# Designing a minibinder against zinc resistance-associated protein

The target is zinc resistance-associated protein from Spiribacter sp.

Target sequence: MMLKFRRSSLARAIALSAIVLLGWAGAAGAQEGADDLQATQQALQSLQQSLSSIREQTMAANPELKQREASLQDAMMSRMRDEGVLPRKRIRQLQDMAQEMRSGEVPAEEQAAMMQEYQALRQELLDARRVAMQDEGIQSAQIKLQEDMVSAMTEQNADVPEMIERFEAMREKLSTMSRSRGNTGMGAE

Starting binder: MSLEELIEKAKIYISFFKGGPFSRPEASEELFDLLYKAYMEYVKEGKNTEEIQELLFALAKPD

In silico complex, binder last:
Amino acid sequence: MMLKFRRSSLARAIALSAIVLLGWAGAAGAQEGADDLQATQQALQSLQQSLSSIREQTMAANPELKQREASLQDAMMSRMRDEGVLPRKRIRQLQDMAQEMRSGEVPAEEQAAMMQEYQALRQELLDARRVAMQDEGIQSAQIKLQEDMVSAMTEQNADVPEMIERFEAMREKLSTMSRSRGNTGMGAE
Amino acid sequence: MSLEELIEKAKIYISFFKGGPFSRPEASEELFDLLYKAYMEYVKEGKNTEEIQELLFALAKPD
């Protein structure tokens, strides 16, 4: 009904952050400064794994959501091809280049040029994706799918909104810890 | 920021945010661009690039 879509404004705010982890209260028992950082990272990882599992279960239980996700991906790929980029081919090229660079067989005088080519191919892929994401139909479908996915996940596990809120709080805490360490160690300027 | 701070920030992002529900493609792009610049300086100076290189590959993977 129409009222359900209006009430999904709350789910839309959650969907912009999208999907979080579960159940770390016991994992955060060690408390010293360095241990607090490690405990926060560990809790975030556990949360992310749990929400990923809930998302997978939700898609398995809701084949229409899985189909909409596949259709959205197909639409994205088609729009990228309209920009002259074959996404699967570019991804394979980047993977092959990375493997070659890892091999240790690239001469030292060629390392910079090869990484420069890697970045150029990567940028081409990102630019095509950015153009595809400007399509209003794709944008609307992505927002709607996010909202419906979070709603379905919440029906499967009522704790999902709280878990998203906790993830955001811990993410902010971790970001602040990293920024504070950076400020005390900053010297280049 | 220092390179050490940048490397740590990239490791945190890759470990805990990339590919997950709070992935932010813009953050991945920004981290990549900064590390790419450091990579090029290290190659120019003849320094070991393995750590920076692996971070660049991880950041470039699709979410």
């Amino acid at each position: 009904m129409m009222l359900k879509f209006r009430r999904s404004s709350l789910a839309r705010a959650i969907a912009l952050s999208a999907i979080v982890l579960l159940g770390w209260a016991g994992a955060a028992g060690a408390q010293e400064g360095a241990d607090d950082l490690q405990a926060t990272q560990q809790a975030l990882q556990s949360l992310q794994q749990s929400l990923s599992s809930i998302r997978e279960q939700t898609m398995a239980a809701n084949p229409e959501l899985k189909q909409r996700e596949a259709s959205l991906q197909d639409a994205m790929m088609s729009r990228m091809r309209d920009e002259g980029v074959l996404p699967r081919k570019r991804i394979r090229q980047l993977q092959d280049m990375a493997q070659e660079m890892r091999s240790g067989e690239v001469p030292a005088e060629e390392q910079a040029a090869m990484m420069q080519e890697y970045q150029a191919l990567r940028q081409e892929l990102l630019d095509a994706r950015r153009v595809a994401m400007q399509d209003e139909g794709i944008q609307s479908a992505q927002i709607k799918l996010q909202e419906d996915m979070v709603s379905a996940m919440t029906e499967q596990n009522a704790d999902v909104p709280e878990m998203i809120e906790r993830f955001e709080a811990m993410r902010e805490k971790l970001s602040t810890m990293s920024r504070s360490r950076g400020n005390t160690g900053m010297g280049a300027e | 920021m220092s390179l050490e701070e940048l490397i740590e920030k990239a490791k945190i992002y890759i470990s805990f945010f990339k590919g997950g529900p709070f992935s932010r493609p813009e953050a991945s792009e920004e981290l990549f661009d900064l590390l790419y610049k450091a990579y090029m300086e290290y190659v120019k100076e003849g320094k070991n690039t393995e750590e920076i290189q692996e971070l660049l590959f991880a950041l470039a993977k699709p979410d």

All structures and binding effects described here are computed predictions, not measurements.

## Leucine in place of Phe16, glutamate in place of Lys61

What happens when the binder's first helix loses a ring and its tail reverses a charge? The candidate ranks better and becomes the parent sequence, the design on which further mutations are made. Leu16 rests against the target's Gln41 and Gln45, as phenylalanine did, so an aromatic ring appears unnecessary there. Neither lysine nor glutamate at 61 holds a steady contact. The binder moves, bringing its Phe22 against the target's Ile164, but neither mutation can be credited separately.

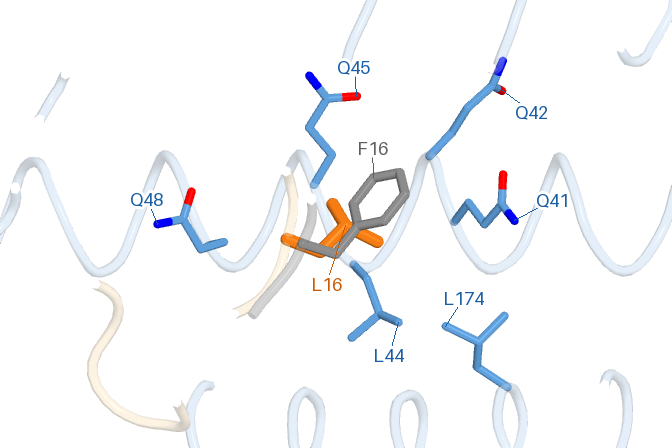
Leucine in place of Phe16, with the old side chain gray, the new one orange and target residues, including Gln41, Leu44 and Gln45, blue. Dashes in these pictures mark polar contacts in a single prediction; a bond that most other predictions lack is treated as absent in the text.

## Glutamate in place of Phe22, tryptophan in place of Phe32, valine in place of Tyr36

Can the binder exchange these aromatic residues all at once? This candidate ranks far worse, with no reliable binding arrangement predicted. In the parent sequence, Phe22 reaches from a loop to the target's Leu51, Ile164, Phe167 and Glu168, while Phe32 and Tyr36 in the second helix cover the target from Met115 to Arg122. Glutamate probably suits a greasy patch beside Glu168 poorly, though the size changes at 32 and 36 could also be responsible.

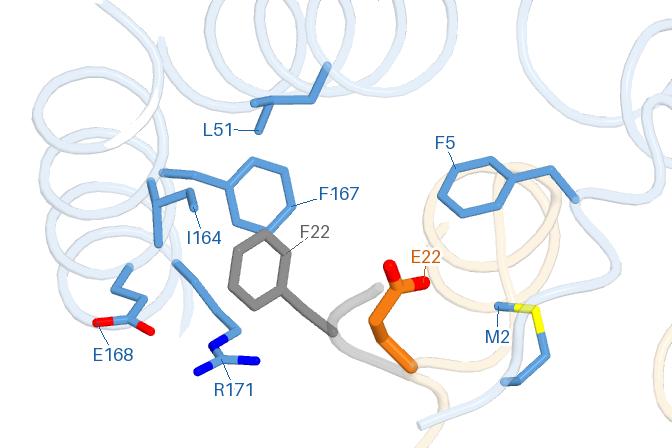
Glutamate in place of Phe22, laid onto the earlier pose near the target's Leu51, Ile164, Phe167 and Glu168.

## Aspartate in place of Phe57

How does an acid fare in the binder's third helix? It ranks far worse, and the model cannot place the binder with confidence. Phe57 lies among the target's Ala98, Met101, Arg102, Met115 and Tyr118. Although arginine could offer aspartate a partner, the site is mostly nonpolar, and burying a short, charged side chain there is probably too costly.

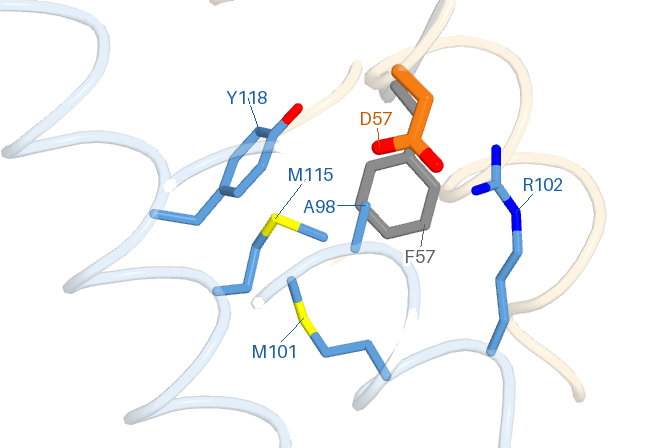
Aspartate in place of Phe57, laid onto the earlier pose among the target's Ala98, Met101, Arg102, Met115 and Tyr118.

## Leucine in place of Gly20, tryptophan in place of Ala60

What comes of enlarging two of the binder's smallest residues? The result ranks far worse. Trp60 extends beyond alanine's partner, the target's Tyr118, to Leu94, Arg122 and Leu125, and also hydrogen-bonds to Tyr118. Yet the binder is displaced, and its Phe17 and Phe22 lose the target's Phe167 and Ile164, respectively. Leu20 finds no lasting partner. Either tryptophan's bulk or the loss of a flexible loop glycine may cost more than the local gains repay.

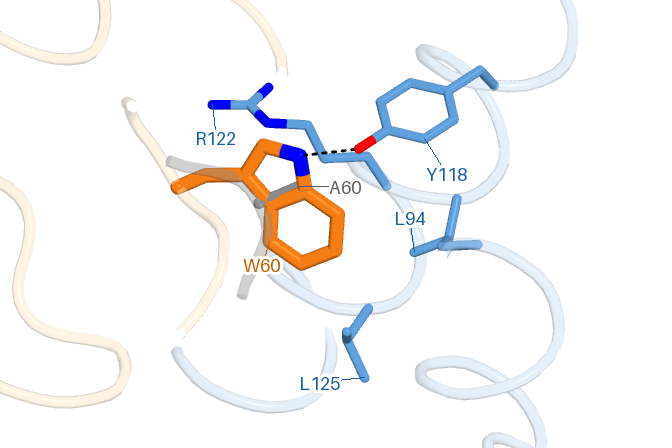
Tryptophan in place of Ala60, with the target's Leu94, Tyr118, Arg122 and Leu125.

## Tryptophan in place of Ser15, glutamine in place of Phe32

Suppose the first helix gains a ring while the second gives one up: what follows? The candidate ranks far worse. Trp15 reaches the target's Gln41 and Gln45, where serine had no steady contact. Gln32 hydrogen-bonds to the target's Arg122 but gives up phenylalanine's contacts with Tyr118 and Gln119. The hydrogen bond may be poor compensation for that surface, although Trp15 could share the blame.

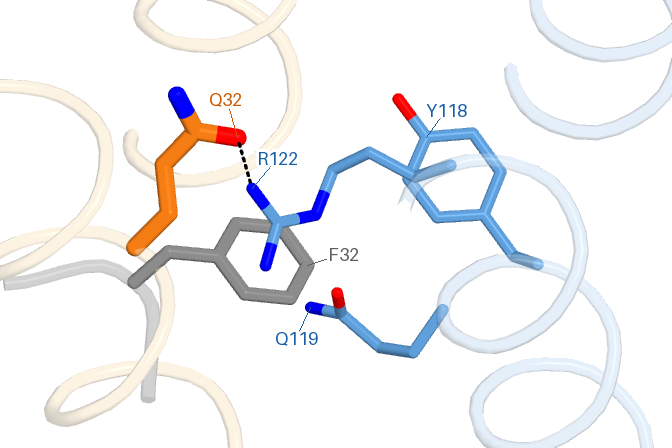
Glutamine in place of Phe32, beside the target's Tyr118, Gln119 and Arg122.

## Leucine in place of Phe22, leucine in place of Phe57, threonine in place of Ala58

How do leucines compare with these phenylalanines when a hydroxyl is added too? The combination ranks better, and the parent sequence takes all three mutations. Leu57 retains phenylalanine's target partners, which suggests that this site needs nonpolar bulk more than a ring. Leu22 keeps the target's Ile164 and Phe167, along with a backbone hydrogen bond to Arg171. Thr58 adds a hydrogen bond to the target's Arg102, and the binder resettles with its Pro21 against the target's Leu51 and Ser52. Which mutation matters most is unresolved.

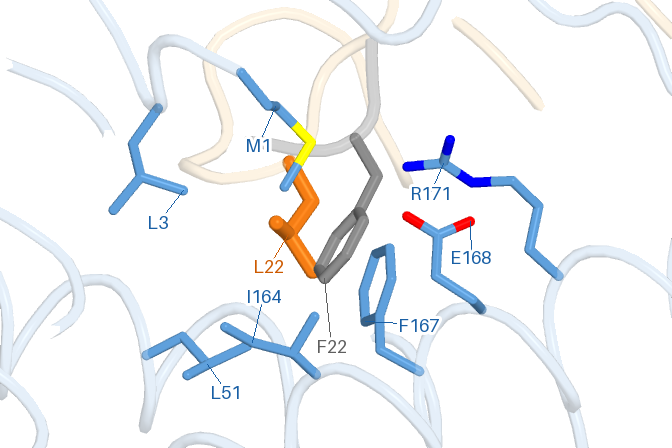
Leucine in place of Phe22, with the target's Leu51, Ile164, Phe167 and Arg171.

## Tyrosine in place of Glu5, lysine in place of Pro21, serine in place of Asp63

What if the binder changes near both ends and in its first loop? It ranks far worse. Tyr5 finds the target's Leu37, Met177 and Ser178, but Lys21 only grazes Ser52, whereas proline sat against both Leu51 and Ser52. The binder's Phe17 also leaves the target's Phe167, and position 63 stays unengaged. Proline's rigid ring may help shape the loop, or Tyr5 may draw the first helix out of position.

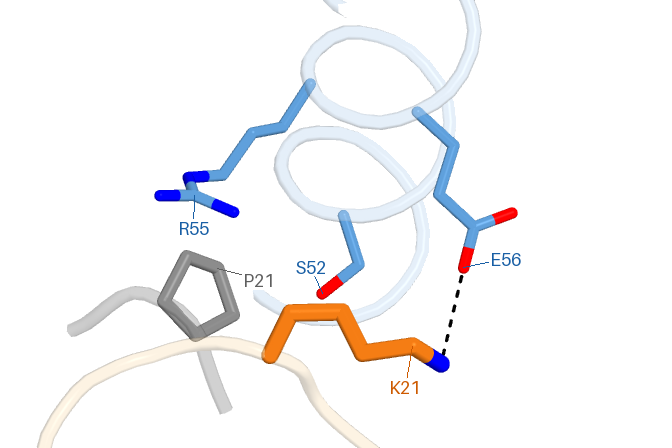
Lysine in place of Pro21, with the old binder laid onto the new pose near the target's Ser52, Arg55 and Glu56.

## Serine in place of Ala10

Does a single hydroxyl in the first helix matter? The candidate ranks about the same, and Ala10 stays. Neither side chain steadily touches the target. A change in placement separates the binder's Lys9 from the target's similarly charged Arg179, with no evident benefit.

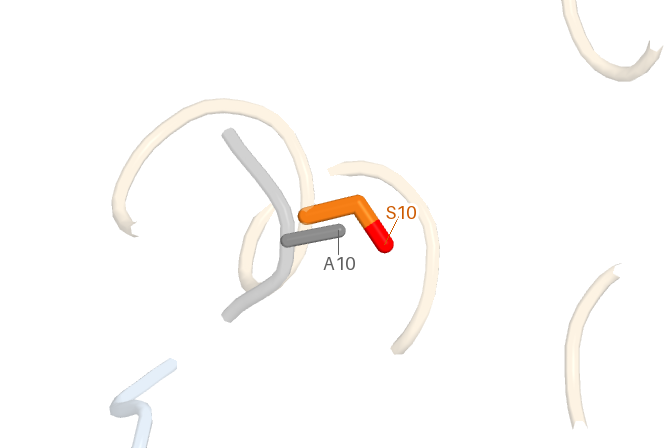
Serine in place of Ala10, with no target residue close enough to be drawn.

## Methionine in place of Glu8, glutamine in place of Met40

What is the effect of adding methionine to one helix and removing it from another? The ranking is essentially unchanged, so the parent sequence stands. Met8 leans on the target's Ser178, which glutamate only brushed, while Gln40 loses methionine's contact with the target's Gln116. The effects may cancel, or both may be minor.

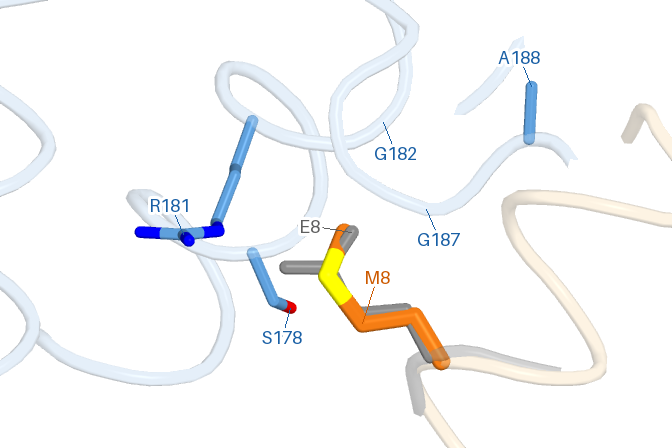
Methionine in place of Glu8, near the target's Ser178, Arg181 and Gly182.

## Tryptophan in place of Leu22, isoleucine in place of Asp63

How does the binder respond to a larger loop residue and a nonpolar final residue? This version ranks worse. Trp22 reaches the target's Gln48, Leu51 and Met153 and hydrogen-bonds to Ser52, but loses Ile164, while the binder's Pro21 slips off Leu51. Ile63 makes no lasting contact. The large ring may fit only by rearranging the loop, though its effect is not isolated.

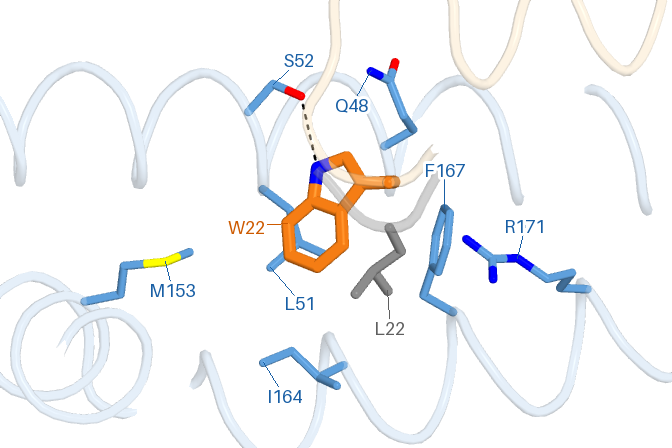
Tryptophan in place of Leu22, among the target's Gln48, Leu51, Ser52, Met153 and Phe167.

## Arginine in place of Lys18, valine in place of Ser23, glutamine in place of Glu29

What do these modest-looking mutations in the loop and second helix do? Together they rank far worse. Gln29 hydrogen-bonds to the target's Gln123, replacing glutamate's contact with Leu126 and its salt bridge to Arg129. Arg18 and Val23 have no steady partners, and the binder's Leu22 and Arg24 both let go of the target's Arg171. The lost charge, a disturbed loop or both could account for the decline.

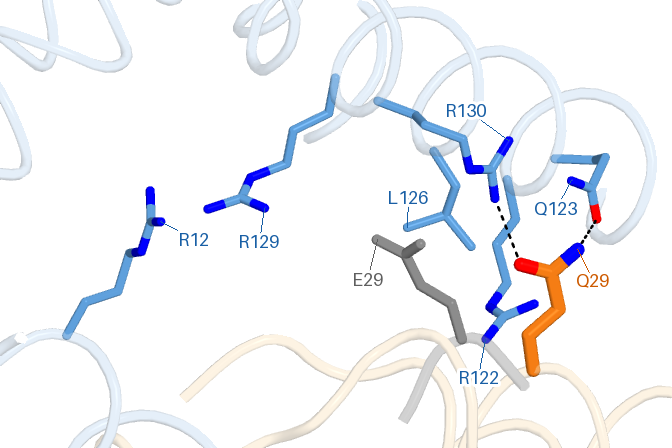
Glutamine in place of Glu29, near the target's Gln123, Leu126, Arg129 and Arg130.

## Asparagine in place of Glu8, arginine in place of Tyr36, isoleucine in place of Ala60

Where does a mutation in each helix leave the binder? It ranks far worse, and its predicted placement is unreliable. Tyr36 had covered the target's Met115, Gln116 and Gln119, a surface that may suit a flat ring better than a flexible, charged arginine. Isoleucine might also crowd the target's Tyr118. Glu8 was only at the fringe, but the mutations cannot be judged apart.

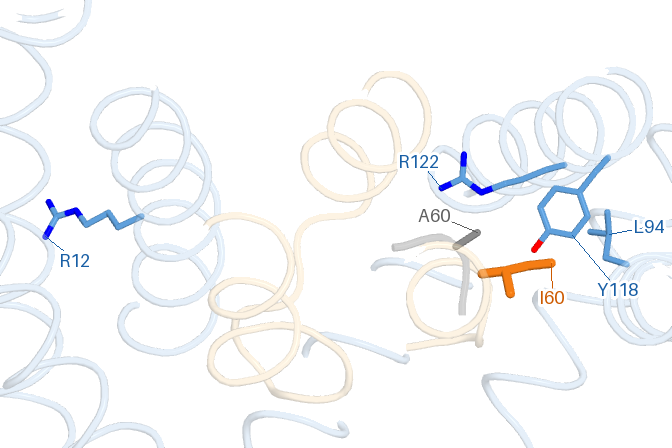
Isoleucine in place of Ala60, near the target's Leu94, Tyr118 and Arg122.

## Asparagine in place of Ala60

What does a small amide do at this position in the third helix? It ranks better, and Asn60 joins the parent sequence. Asparagine keeps alanine's contact with the target's Tyr118, adds a hydrogen bond to it and reaches Arg122. Elsewhere, the binder's Glu8 gains a salt bridge to the target's Arg181. Tryptophan also hydrogen-bonded to Tyr118, so the advantage probably lies in making that bond with little bulk. Here the mutation acts alone and earns the credit.

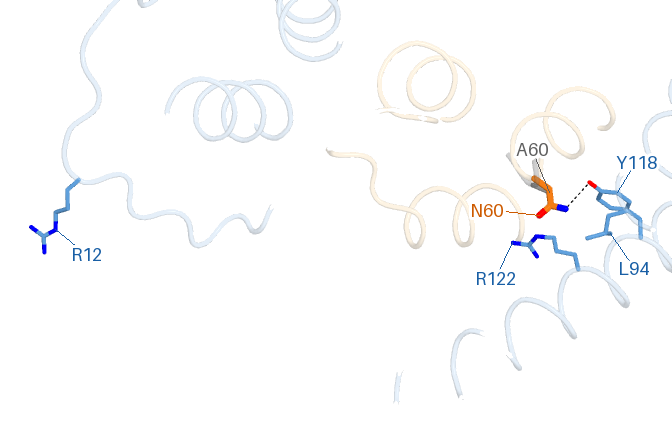
Asparagine in place of Ala60, beside the target's Leu94, Tyr118 and Arg122.

## Phenylalanine in place of Leu16, phenylalanine in place of Leu22

What happens if these starting residues return? The candidate ranks worse. Phe16 keeps the target's Gln41 but loses Leu44 and Gln45. Phe22 keeps Leu51 and Phe167 but loses the target's Phe5 and Ile164, as well as the backbone hydrogen bond to Arg171. The larger side chains cover less of the target, suggesting that leucine's shape fits better at one or both sites.

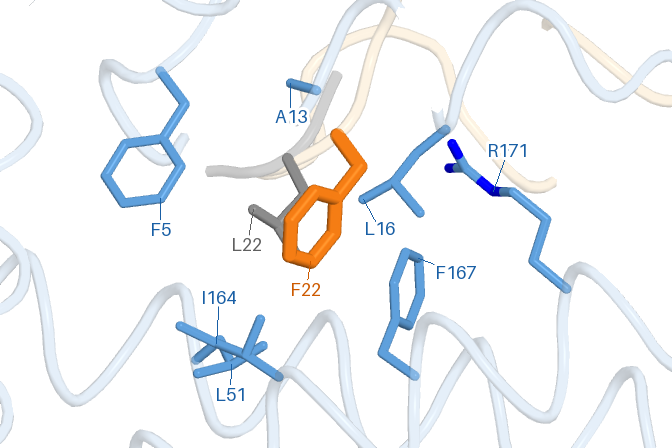
Phenylalanine in place of Leu22, with the target's Phe5, Leu51, Ile164, Phe167 and Arg171.

## Lysine in place of Tyr39, isoleucine in place of Val43, leucine in place of Asn60

How do an added charge and two branched side chains fare in the second and third helices? They rank far worse, and no dependable complex emerges. Tyr39 had rested on the target's Ala112 and Met115, an unpromising surface for lysine, with Val43 also against Ala112. Leucine resembles asparagine in size, but its side chain cannot hydrogen-bond to the target's Tyr118. Any of these mutations could contribute.

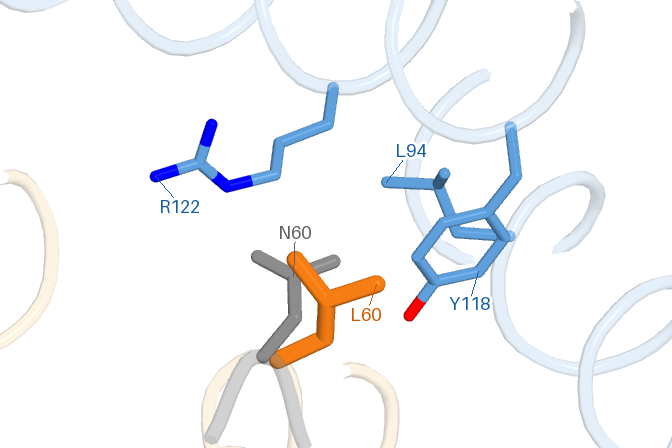
Leucine in place of Asn60, laid onto the earlier pose near the target's Leu94, Tyr118 and Arg122.

## Glutamine in place of Leu22, phenylalanine in place of Met40, valine in place of Leu57

What results when one leucine turns polar, another shrinks and a methionine becomes aromatic? The candidate ranks far worse. Gln22 adds a hydrogen bond to the target's Arg171 but abandons Phe5, Leu51 and Ile164. Val57 no longer reaches the target's Met101, Met115 or Tyr118. Phe40 gains the target's Ala112 and Met115, apparently too little to offset the nonpolar contacts lost at the other sites.

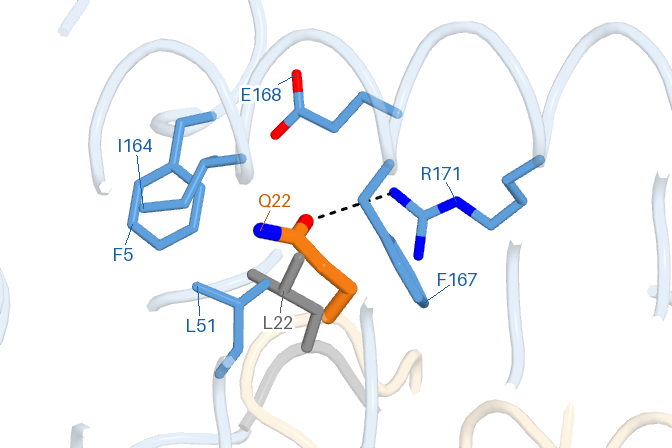
Glutamine in place of Leu22, near the target's Ile164, Phe167, Glu168 and Arg171.

## What the target asks of a binder

The best design carries Leu16, Leu22, Leu57, Thr58, Asn60 and Glu61. It ranks far better than the starting binder, and its interface is predicted with confidence.

Final binder: MSLEELIEKAKIYISLFKGGPLSRPEASEELFDLLYKAYMEYVKEGKNTEEIQELLLTLNEPD

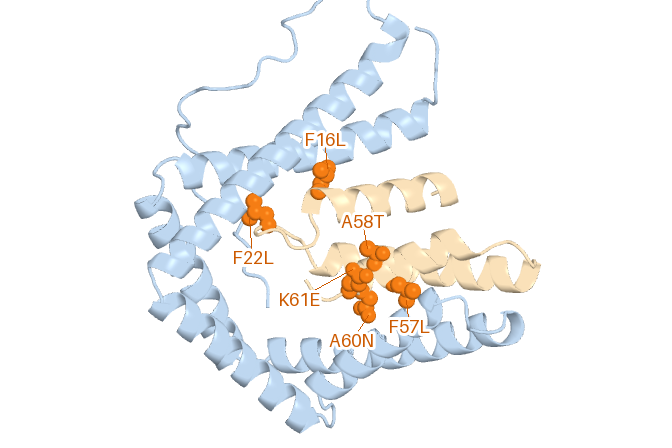
The final complex, with the target pale blue, the binder pale orange and side chains that differ from the start as orange spheres.

The predictions favor medium-sized nonpolar side chains at three binder positions: Leu16 against the target's Gln41, Leu44 and Gln45, Leu22 against Leu51, Ile164 and Phe167, and Leu57 among Ala98, Met101, Met115 and Tyr118. Phe17 and Pro21 extend the surface around Leu22. Phe32, Tyr36 and Tyr39 lay their rings along the target's helix from Ala112 to Arg122 and appear worth keeping, although none was changed alone.

Around these, the models favor polar partners: compact Asn60 for the target's Tyr118, Thr58, Glu54 and Glu61 for its Arg102, Asp33 for its Arg122 and Glu8 for its Arg181.

The clearest thing to avoid is an acid at binder position 57. With less certainty, because the mutations came in groups, the predictions also discourage valine at 57, polar or oversized residues at 22, large nonpolar residues at 60, and replacing Pro21 or Glu29. New contacts at one site tend not to pay when the binder gives up its nonpolar contacts elsewhere.